Student: The target is a helix-turn-helix transcriptional regulator from Aneurinibacillus. Its site is mostly helical, and the binder is an antibody Fv.

Target sequence: MNERMNERMYWKLLRVKKGIKIKQIAEHIGCSLSYLARYEKGVVDMIDKKVKGYREYIKQYEPTEK

Starting heavy and light chains: VH: QVQLVQSGAEVKKPGSSVKVSCKASGGTISNALISWVRQAPGQGLEWMGWILPSKRFANYAQKFQGRVIITADESSNTAYMELNSLKSEDTAVYYCAKAPFQELGDYSSYLDDELDIWGQGTMVTVSS VL: DIVLTQTPLSLPVSLGDQASISCRSSQSLRHSNGNNYIHWYLQKPGQSPKLLIYKTSNRFSGVPDRFSGSGSGTDFTLKISRVEAEDLGVYFCSQLTETLRYTFGAGTKLELK

Here is the predicted structure of the unmutated complex.
């Protein structure tokens, strides 16, 4: 639905704003880079557990590096 | 070079609505973020919301949620801001401004969010 | 949301003076790419705001080199080495929050004594 796609776009923008690479999250939740990229575009779905892990990673991320 | 040209000044009664347009030239709005910012007389800048036209995705300041609608028409290269239920405290100059907001590829990890080009402003006066 | 606190709110100067304007954020603005995403705008009397400095220290096209920005983390400074009449107006710092909302400092009015 449009609201679900809007939520994915919101979280993708939040990830990008924080400077989080998709690889970091894919490794954390246990999926391929391609799969997570397609999830963000709305092409595929992820199970609720992985969606939660993805969102929590973004929320808790603190950029502390140069 | 991109330019943003806004619609003309408006005088409105309390309770009515206003819709301000922001037309881009010299570049497309499809690859940009268009933000709306207002300034009451003698006051600072107050962000209202933004839209990503190519994604039809808008984000609003909490203060304006439910009263503001931000839209875009890619075919006319124009963004719009509609503010409903006008009150005298809505008297302000309304600006559109764009951020470069590079196209987000599959693996993008950066965001250019500076508002590099501003429209000339649209004065909206709300008086009884 | 992130609060930006500008000091001073009014900065009276004589032409030729050096001017220094502070912007402090309630949270770090550092990105993992090493940049701090704070931007400075100048609004001259009767005009719309215009981008002056982006990402802390980068001058936008056409901005004279007497303008410089510095800082990191939560503390940022805009300096003007020799104030000219065309520099008078209100300076705003700004950032896009982690919740994707723009915020602005209250502004610093640079004005003649």
């Amino acid at each position: 639905m449009n609201e679900r796609m809007n939520e994915r776009m919101y979280w993708k923008l939040l990830r990008v704003k924080k400077g989080i690479k998709i690889k970091q999250i894919a490794e954390h939740i246990g999926c391929s880079l391609s799969y997570l990229a397609r999830y963000e575009k709305g092409v595929v779905d992820m199970i609720d557990k992985k969606v939660k892990g993805y969102r929590e990673y973004i929320k808790q991320y603190e950029p502390t590096e140069k | 070079q991109v330019q943003l040209v806004q619609s003309g000044a408006e005088v409105k009664k309390p309770g009515s609505s206003v819709k301000v347009s922001c037309k881009a030239s010299g570049g497309t709005i499809s690859n940009a973020l268009i933000s709306w910012v207002r300034q009451a007389p003698g006051q600072g800048l107050e962000w209202m919301g933004w839209i990503l036209p190519s994604k039809r995705f808008a984000n609003y300041a909490q203060k304006f949620q439910g009263r503001v609608i931000i839209t875009a028409d890619e075919s006319s290269n124009t963004a719009y801001m509609e503010l409903n239920s006008l009150k005298s405290e809505d008297t302000a100059v309304y600006y559109c401004a764009k951020a470069p907001f590079q196209e987000l590829g599959d693996y993008s990890s950066y965001l250019d969010d500076e508002l590099d080009i501003w429209g000339q402003g649209t004065m909206v006066t709300v008086s009884s | 949301d992130i609060v930006l606190t500008q000091t001073p709110l009014s900065l009276p100067v004589s032409l030729g003076d050096q001017a220094s304007i502070s912007c402090r954020s309630s949270q770090s603005l550092r990105h993992s790419n090493g940049n701090n995403y704070i931007h400075w705008y100048l609004q001259k009397p009767g005009q719309s705001p215009k981008l002056l400095i982006y990402k802390t220290s980068n001058r936008f096209s056409g901005v004279p080199d007497r303008f410089s920005g510095s800082g990191s983390g939560t503390d940022f400074t805009l300096k003007i080495s020799r104030v000219e009449a065309e520099d008078l107006g209100v300076y705003f710092c700004s950032q896009l929050t982690e919740t994707l909302r723009y915020t602005f400092g209250a502004g610093t009015k640079l004005e003649l004594k």

What does the site offer?

Tutor: It mixes nonpolar and aromatic residues, including Met9, Tyr10, Leu13 and Leu14, with several lysines. All structures and binding outcomes here come from computation, not measurement. Numbering runs sequentially along each chain rather than by an antibody scheme. Binder residues are marked heavy or light, and the rest belong to the target.

Student: How does light N33Q fare in the first round?

Tutor: Light Asn33, in CDR-L1, has no consistent contact with the target. With glutamine the modelled interface improves, and this becomes the baseline, the design to beat. Light Gln33 only grazes Lys66, and light His31 loses a hydrogen bond to the Val16 backbone, so the contacts don't explain the gain.

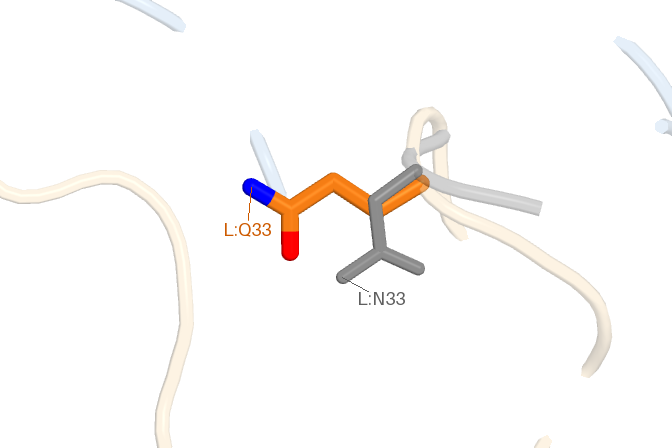
Light N33Q, with the old side chain gray and the new one orange; target residues are blue in close-ups, but none is near enough here. Each close-up shows one of several predicted models, with close polar atoms joined by dashes; the text goes by what most predictions agree on, which may be fewer bonds.

Student: What about light T97D, in CDR-L3?

Tutor: Light Thr97 just brushes Lys17. The substitution is predicted to strengthen binding and is kept. The aspartate also only brushes Lys17, while light Glu98 gains contact with Leu14 and heavy Phe101 leaves Leu13. A negative charge probably suits these lysine-rich surroundings.

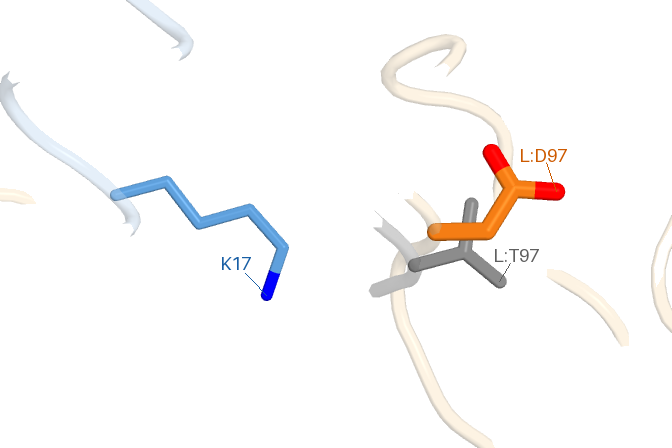
Light T97D beside target Lys17.

Student: And heavy D113F?

Tutor: Heavy Asp113, in CDR-H3, forms a salt bridge with Lys17. Predicted binding is much weaker, so the baseline stands. Phenylalanine lies against Lys17 but cannot pair with its charge, which is the likely cost. The backbone hydrogen bond between light Leu96 and Lys17 is among the other losses.

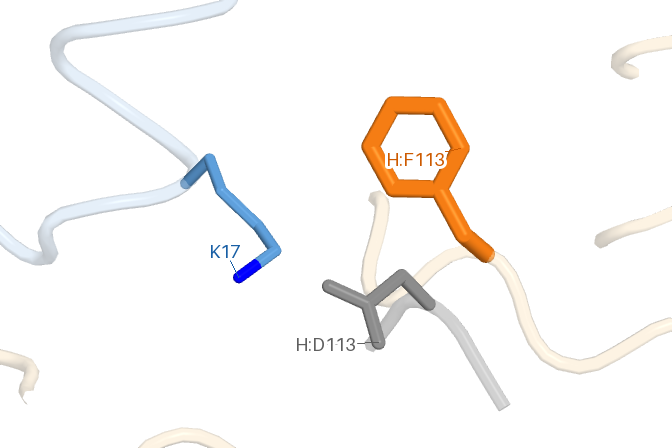
Heavy D113F with target Lys17.

Student: What does light L100I do?

Tutor: Light Leu100, in CDR-L3, rests against Tyr10, Leu13 and Leu14. The modelled interface deteriorates sharply, and leucine stays. Isoleucine keeps both target leucines but misses Tyr10, and light Glu98 loses Leu14 and its salt bridge to Lys18. Branching nearer the backbone seems to fit poorly, despite similar hydrophobicity.

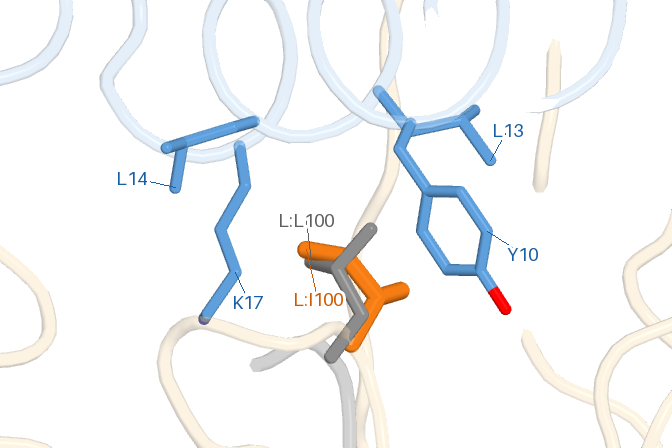
Light L100I among target Tyr10, Leu13, Leu14 and Lys17.

Student: How about heavy R56K?

Tutor: Heavy Arg56, in CDR-H2, makes only glancing contact with Met1. The swap is predicted to be tolerated, with no clear gain, and isn't adopted. Lysine keeps both the charge and that faint contact, which may be why little changes.

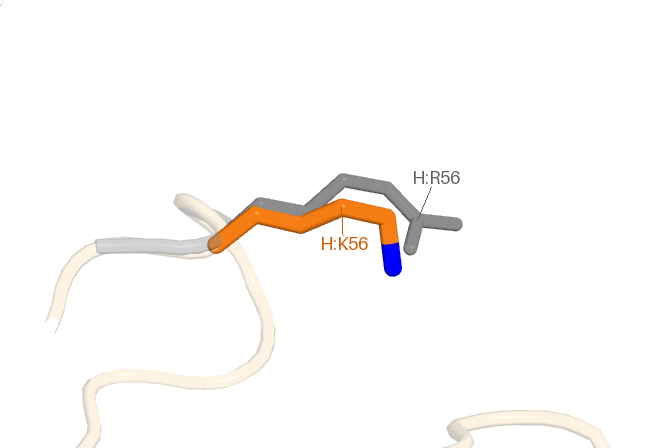
Heavy R56K, with no target residue near enough to draw.

Student: What happens with light D97N?

Tutor: Light Asp97 is at the fringe of Lys17. This variant is expected to be a weaker binder, so aspartate remains. Asparagine has a similar shape and the same marginal contact. Since aspartate outperforms both neutral residues, threonine and asparagine, its charge is the likely advantage.

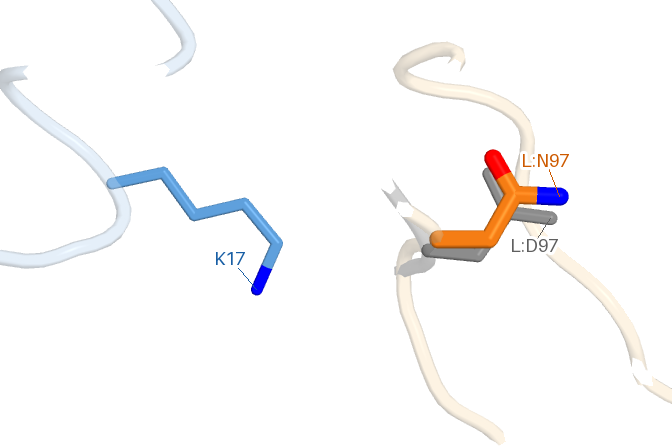
Light D97N next to target Lys17.

Student: And light R30H, in CDR-L1?

Tutor: Light Arg30 has no stable partner on the target. Predicted binding is essentially unchanged, and the baseline keeps arginine. Histidine skims Glu62, apparently too lightly to matter.

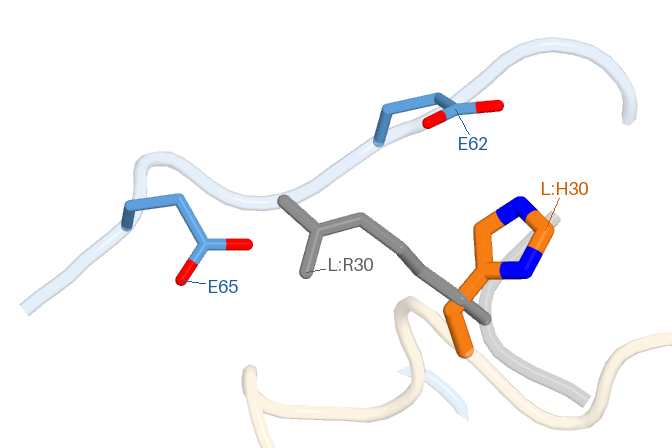
Light R30H with target Glu62 and Glu65.

Student: What does heavy D113Y give?

Tutor: It again replaces the aspartate paired with Lys17, and is predicted to be severely damaging, so it is dropped. Tyrosine hardly reaches Leu13, the binding pose shifts, and light Glu98 loses its contacts with Tyr10 and Leu14. Both aromatic replacements remove the salt bridge, suggesting that it anchors this region.

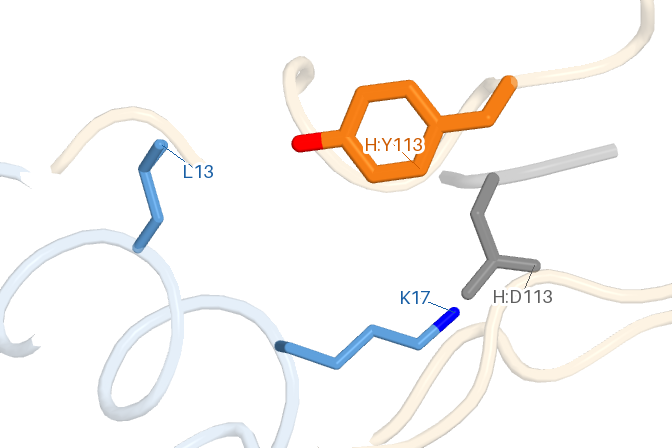
Heavy D113Y with target Leu13 and Lys17.

Student: How does light L100F compare with the baseline?

Tutor: There, light Leu100 touches Tyr10, Leu13 and Leu14. Phenylalanine is predicted to weaken binding and isn't kept. It holds those contacts and adds Lys17, but light Leu96 and light Glu98 lose their backbone hydrogen bonds with Lys17 and Tyr10, respectively. The larger ring may crowd its own loop.

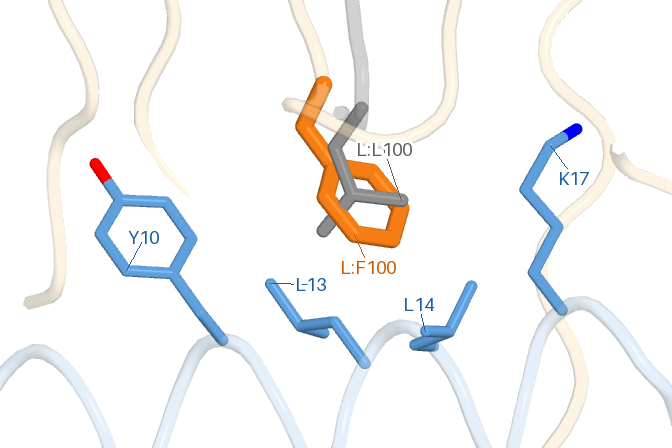
Light L100F among target Tyr10, Leu13, Leu14 and Lys17.

Student: What about heavy F57L?

Tutor: Heavy Phe57, in CDR-H2, lies across Asn6, Met9 and Leu13. The variant is expected to be a much weaker binder and is set aside. Leucine meets Asn6, Met9 and Tyr10. Heavy Phe101 regains Leu13, but heavy Ser109 leaves Val16 and light Glu98 loses its hydrogen bond with Tyr10. The broad ring probably seats the antibody better on this helix.

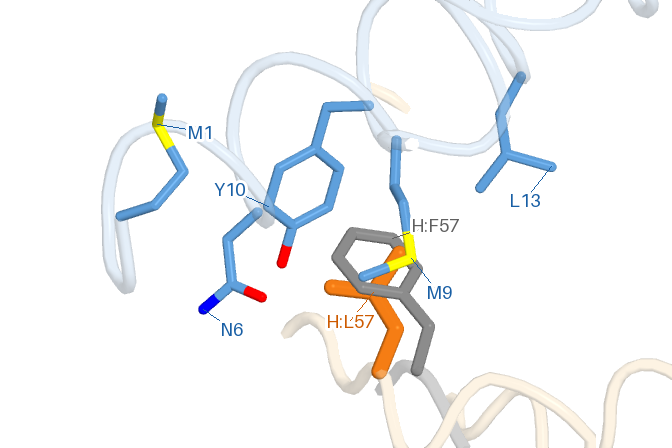
Heavy F57L with target Met1, Asn6, Met9, Tyr10 and Leu13.

Student: And heavy D106Y?

Tutor: Heavy Asp106, in CDR-H3, makes a salt bridge to Lys41. The modelled interface deteriorates, so aspartate is retained. Tyrosine leans on Lys41, but that contact apparently cannot replace the charge pairing.

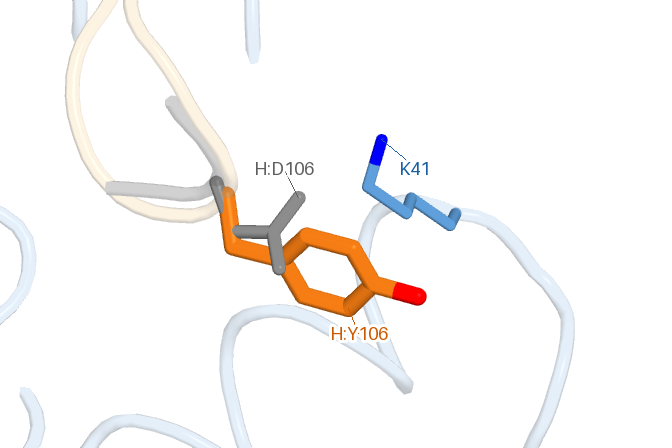
Heavy D106Y beside target Lys41.

Student: What comes of heavy K55W?

Tutor: Heavy Lys55, in CDR-H2, touches Met9 and sits near Lys12, another positive charge. The substitution is predicted to be advantageous and joins the baseline. Tryptophan spreads over Met9, Lys12 and Leu13, though heavy Phe57 gives up Leu13. Relief of repulsion and wider nonpolar contact may both help, and this round cannot separate them.

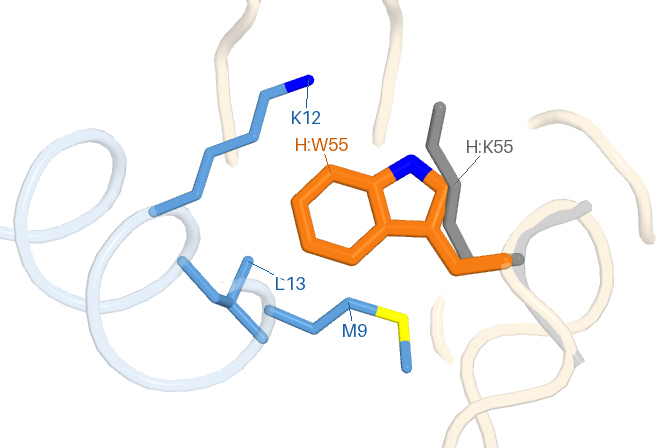
Heavy K55W with target Met9, Lys12 and Leu13.

Student: What if light Q33N restores the starting residue?

Tutor: In this baseline, light Gln33 lightly touches Lys18. Predicted binding is weaker on reverting, so glutamine stays. Asparagine grazes Lys18, Gly19 and Pro63, and light Ser32 settles against Pro63. This agrees with the first round, though the contacts again give no clear reason.

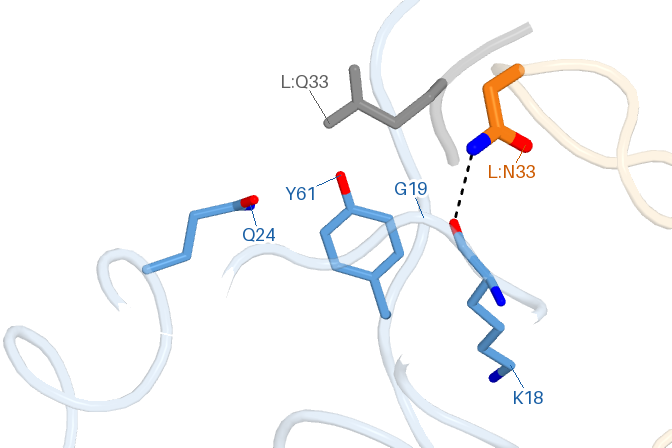
Light Q33N with target Lys18, Gly19, Gln24 and Tyr61.

Student: How about heavy E103L?

Tutor: Heavy Glu103, in CDR-H3, forms a salt bridge with Lys12. Leucine is predicted to weaken binding greatly and is discarded. It finds no lasting target contact, so the lost charge pair is the likely cause.

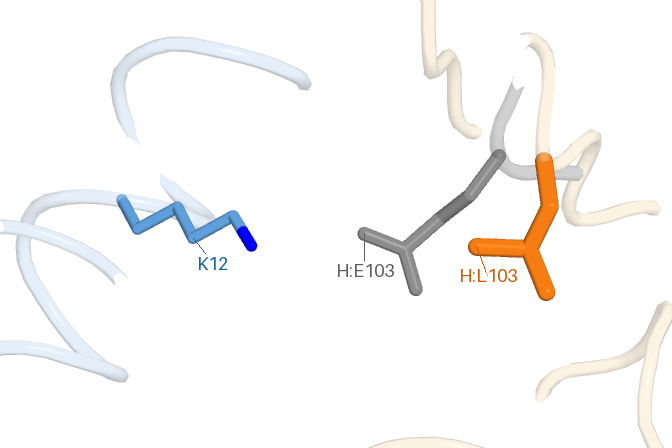
Heavy E103L with target Lys12.

Student: And light S32L?

Tutor: Light Ser32, in CDR-L1, has faint contacts with Lys18, Pro63 and Thr64. Predicted binding stays about level, and the baseline is unchanged. Leucine brushes Tyr61, Glu62 and Pro63, seemingly trading one loose arrangement for another.

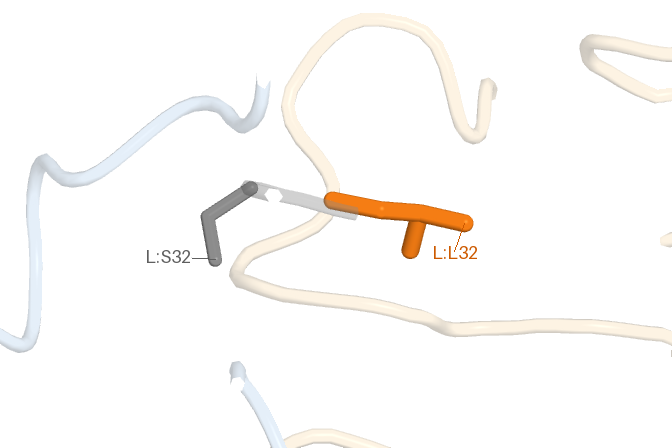
Light S32L, with the old binder laid onto the new pose and no target residue near enough to draw.

Student: What does heavy F57I do?

Tutor: Heavy Phe57 now covers Asn6, Met9 and Tyr10. The substitution is predicted to be damaging, so phenylalanine stays. Isoleucine contacts Met5 and Met9, while heavy Trp55 loses Met9. Heavy Ala58 gains a hydrogen bond to Glu3 through their backbones, and heavy Asn59 and light Leu100 reach Met5, apparently without compensating. As with leucine, a smaller aliphatic side chain seems a poor stand-in for the ring.

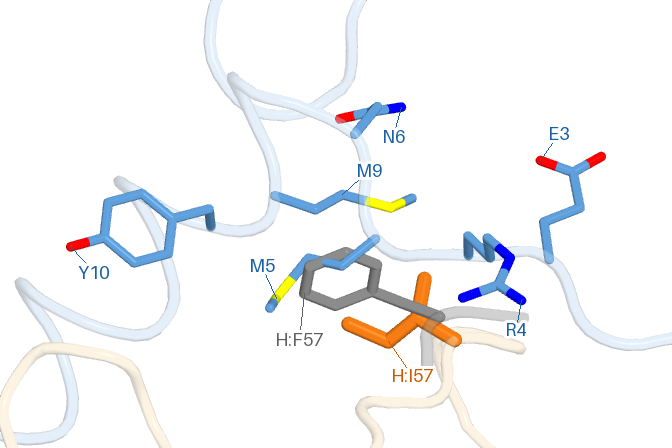
Heavy F57I with target Glu3, Arg4, Met5, Asn6, Met9 and Tyr10.

Student: Which design comes out best overall?

Tutor: The one with light N33Q/T97D and heavy K55W. It is expected to be a much stronger binder than the starting design, and its interface is predicted with confidence.

Final sequences: VH: QVQLVQSGAEVKKPGSSVKVSCKASGGTISNALISWVRQAPGQGLEWMGWILPSWRFANYAQKFQGRVIITADESSNTAYMELNSLKSEDTAVYYCAKAPFQELGDYSSYLDDELDIWGQGTMVTVSS VL: DIVLTQTPLSLPVSLGDQASISCRSSQSLRHSQGNNYIHWYLQKPGQSPKLLIYKTSNRFSGVPDRFSGSGSGTDFTLKISRVEAEDLGVYFCSQLDETLRYTFGAGTKLELK

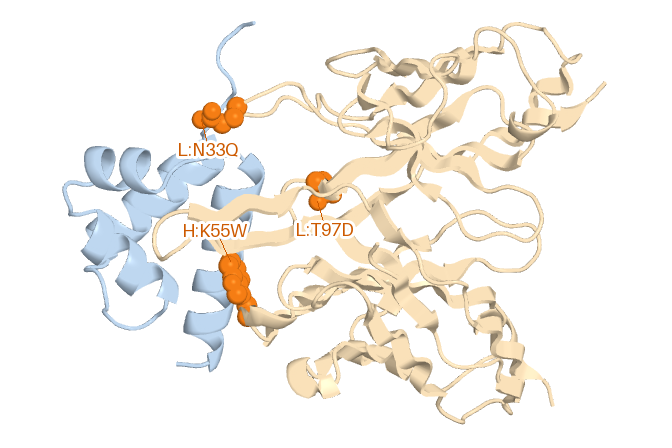
The whole final complex, with the target pale blue, the binder pale orange and the side chains that differ from the start as orange spheres.

Student: So what does this target want from a binder?

Tutor: The predictions favor acidic side chains facing its lysines: heavy Glu103 with Lys12, heavy Asp113 with Lys17 and heavy Asp106 with Lys41. Light Asp97 seems to help through charge, even without a salt bridge. On the nonpolar patch of Met9, Tyr10, Leu13 and Leu14, they favor the rings of heavy Trp55 and heavy Phe57, and the particular shape of light Leu100. They also prefer light Gln33 to asparagine, for unclear reasons.

Light Glu98 pairs with Lys18, and heavy Tyr107 covers Ile22, Leu33, Ser34 and Ala37, though no round tests either position.

The predictions argue against trading salt bridges for hydrophobic bulk, placing a positive charge beside Lys12, shrinking heavy Phe57, or giving light Leu100 a bulkier or differently branched replacement.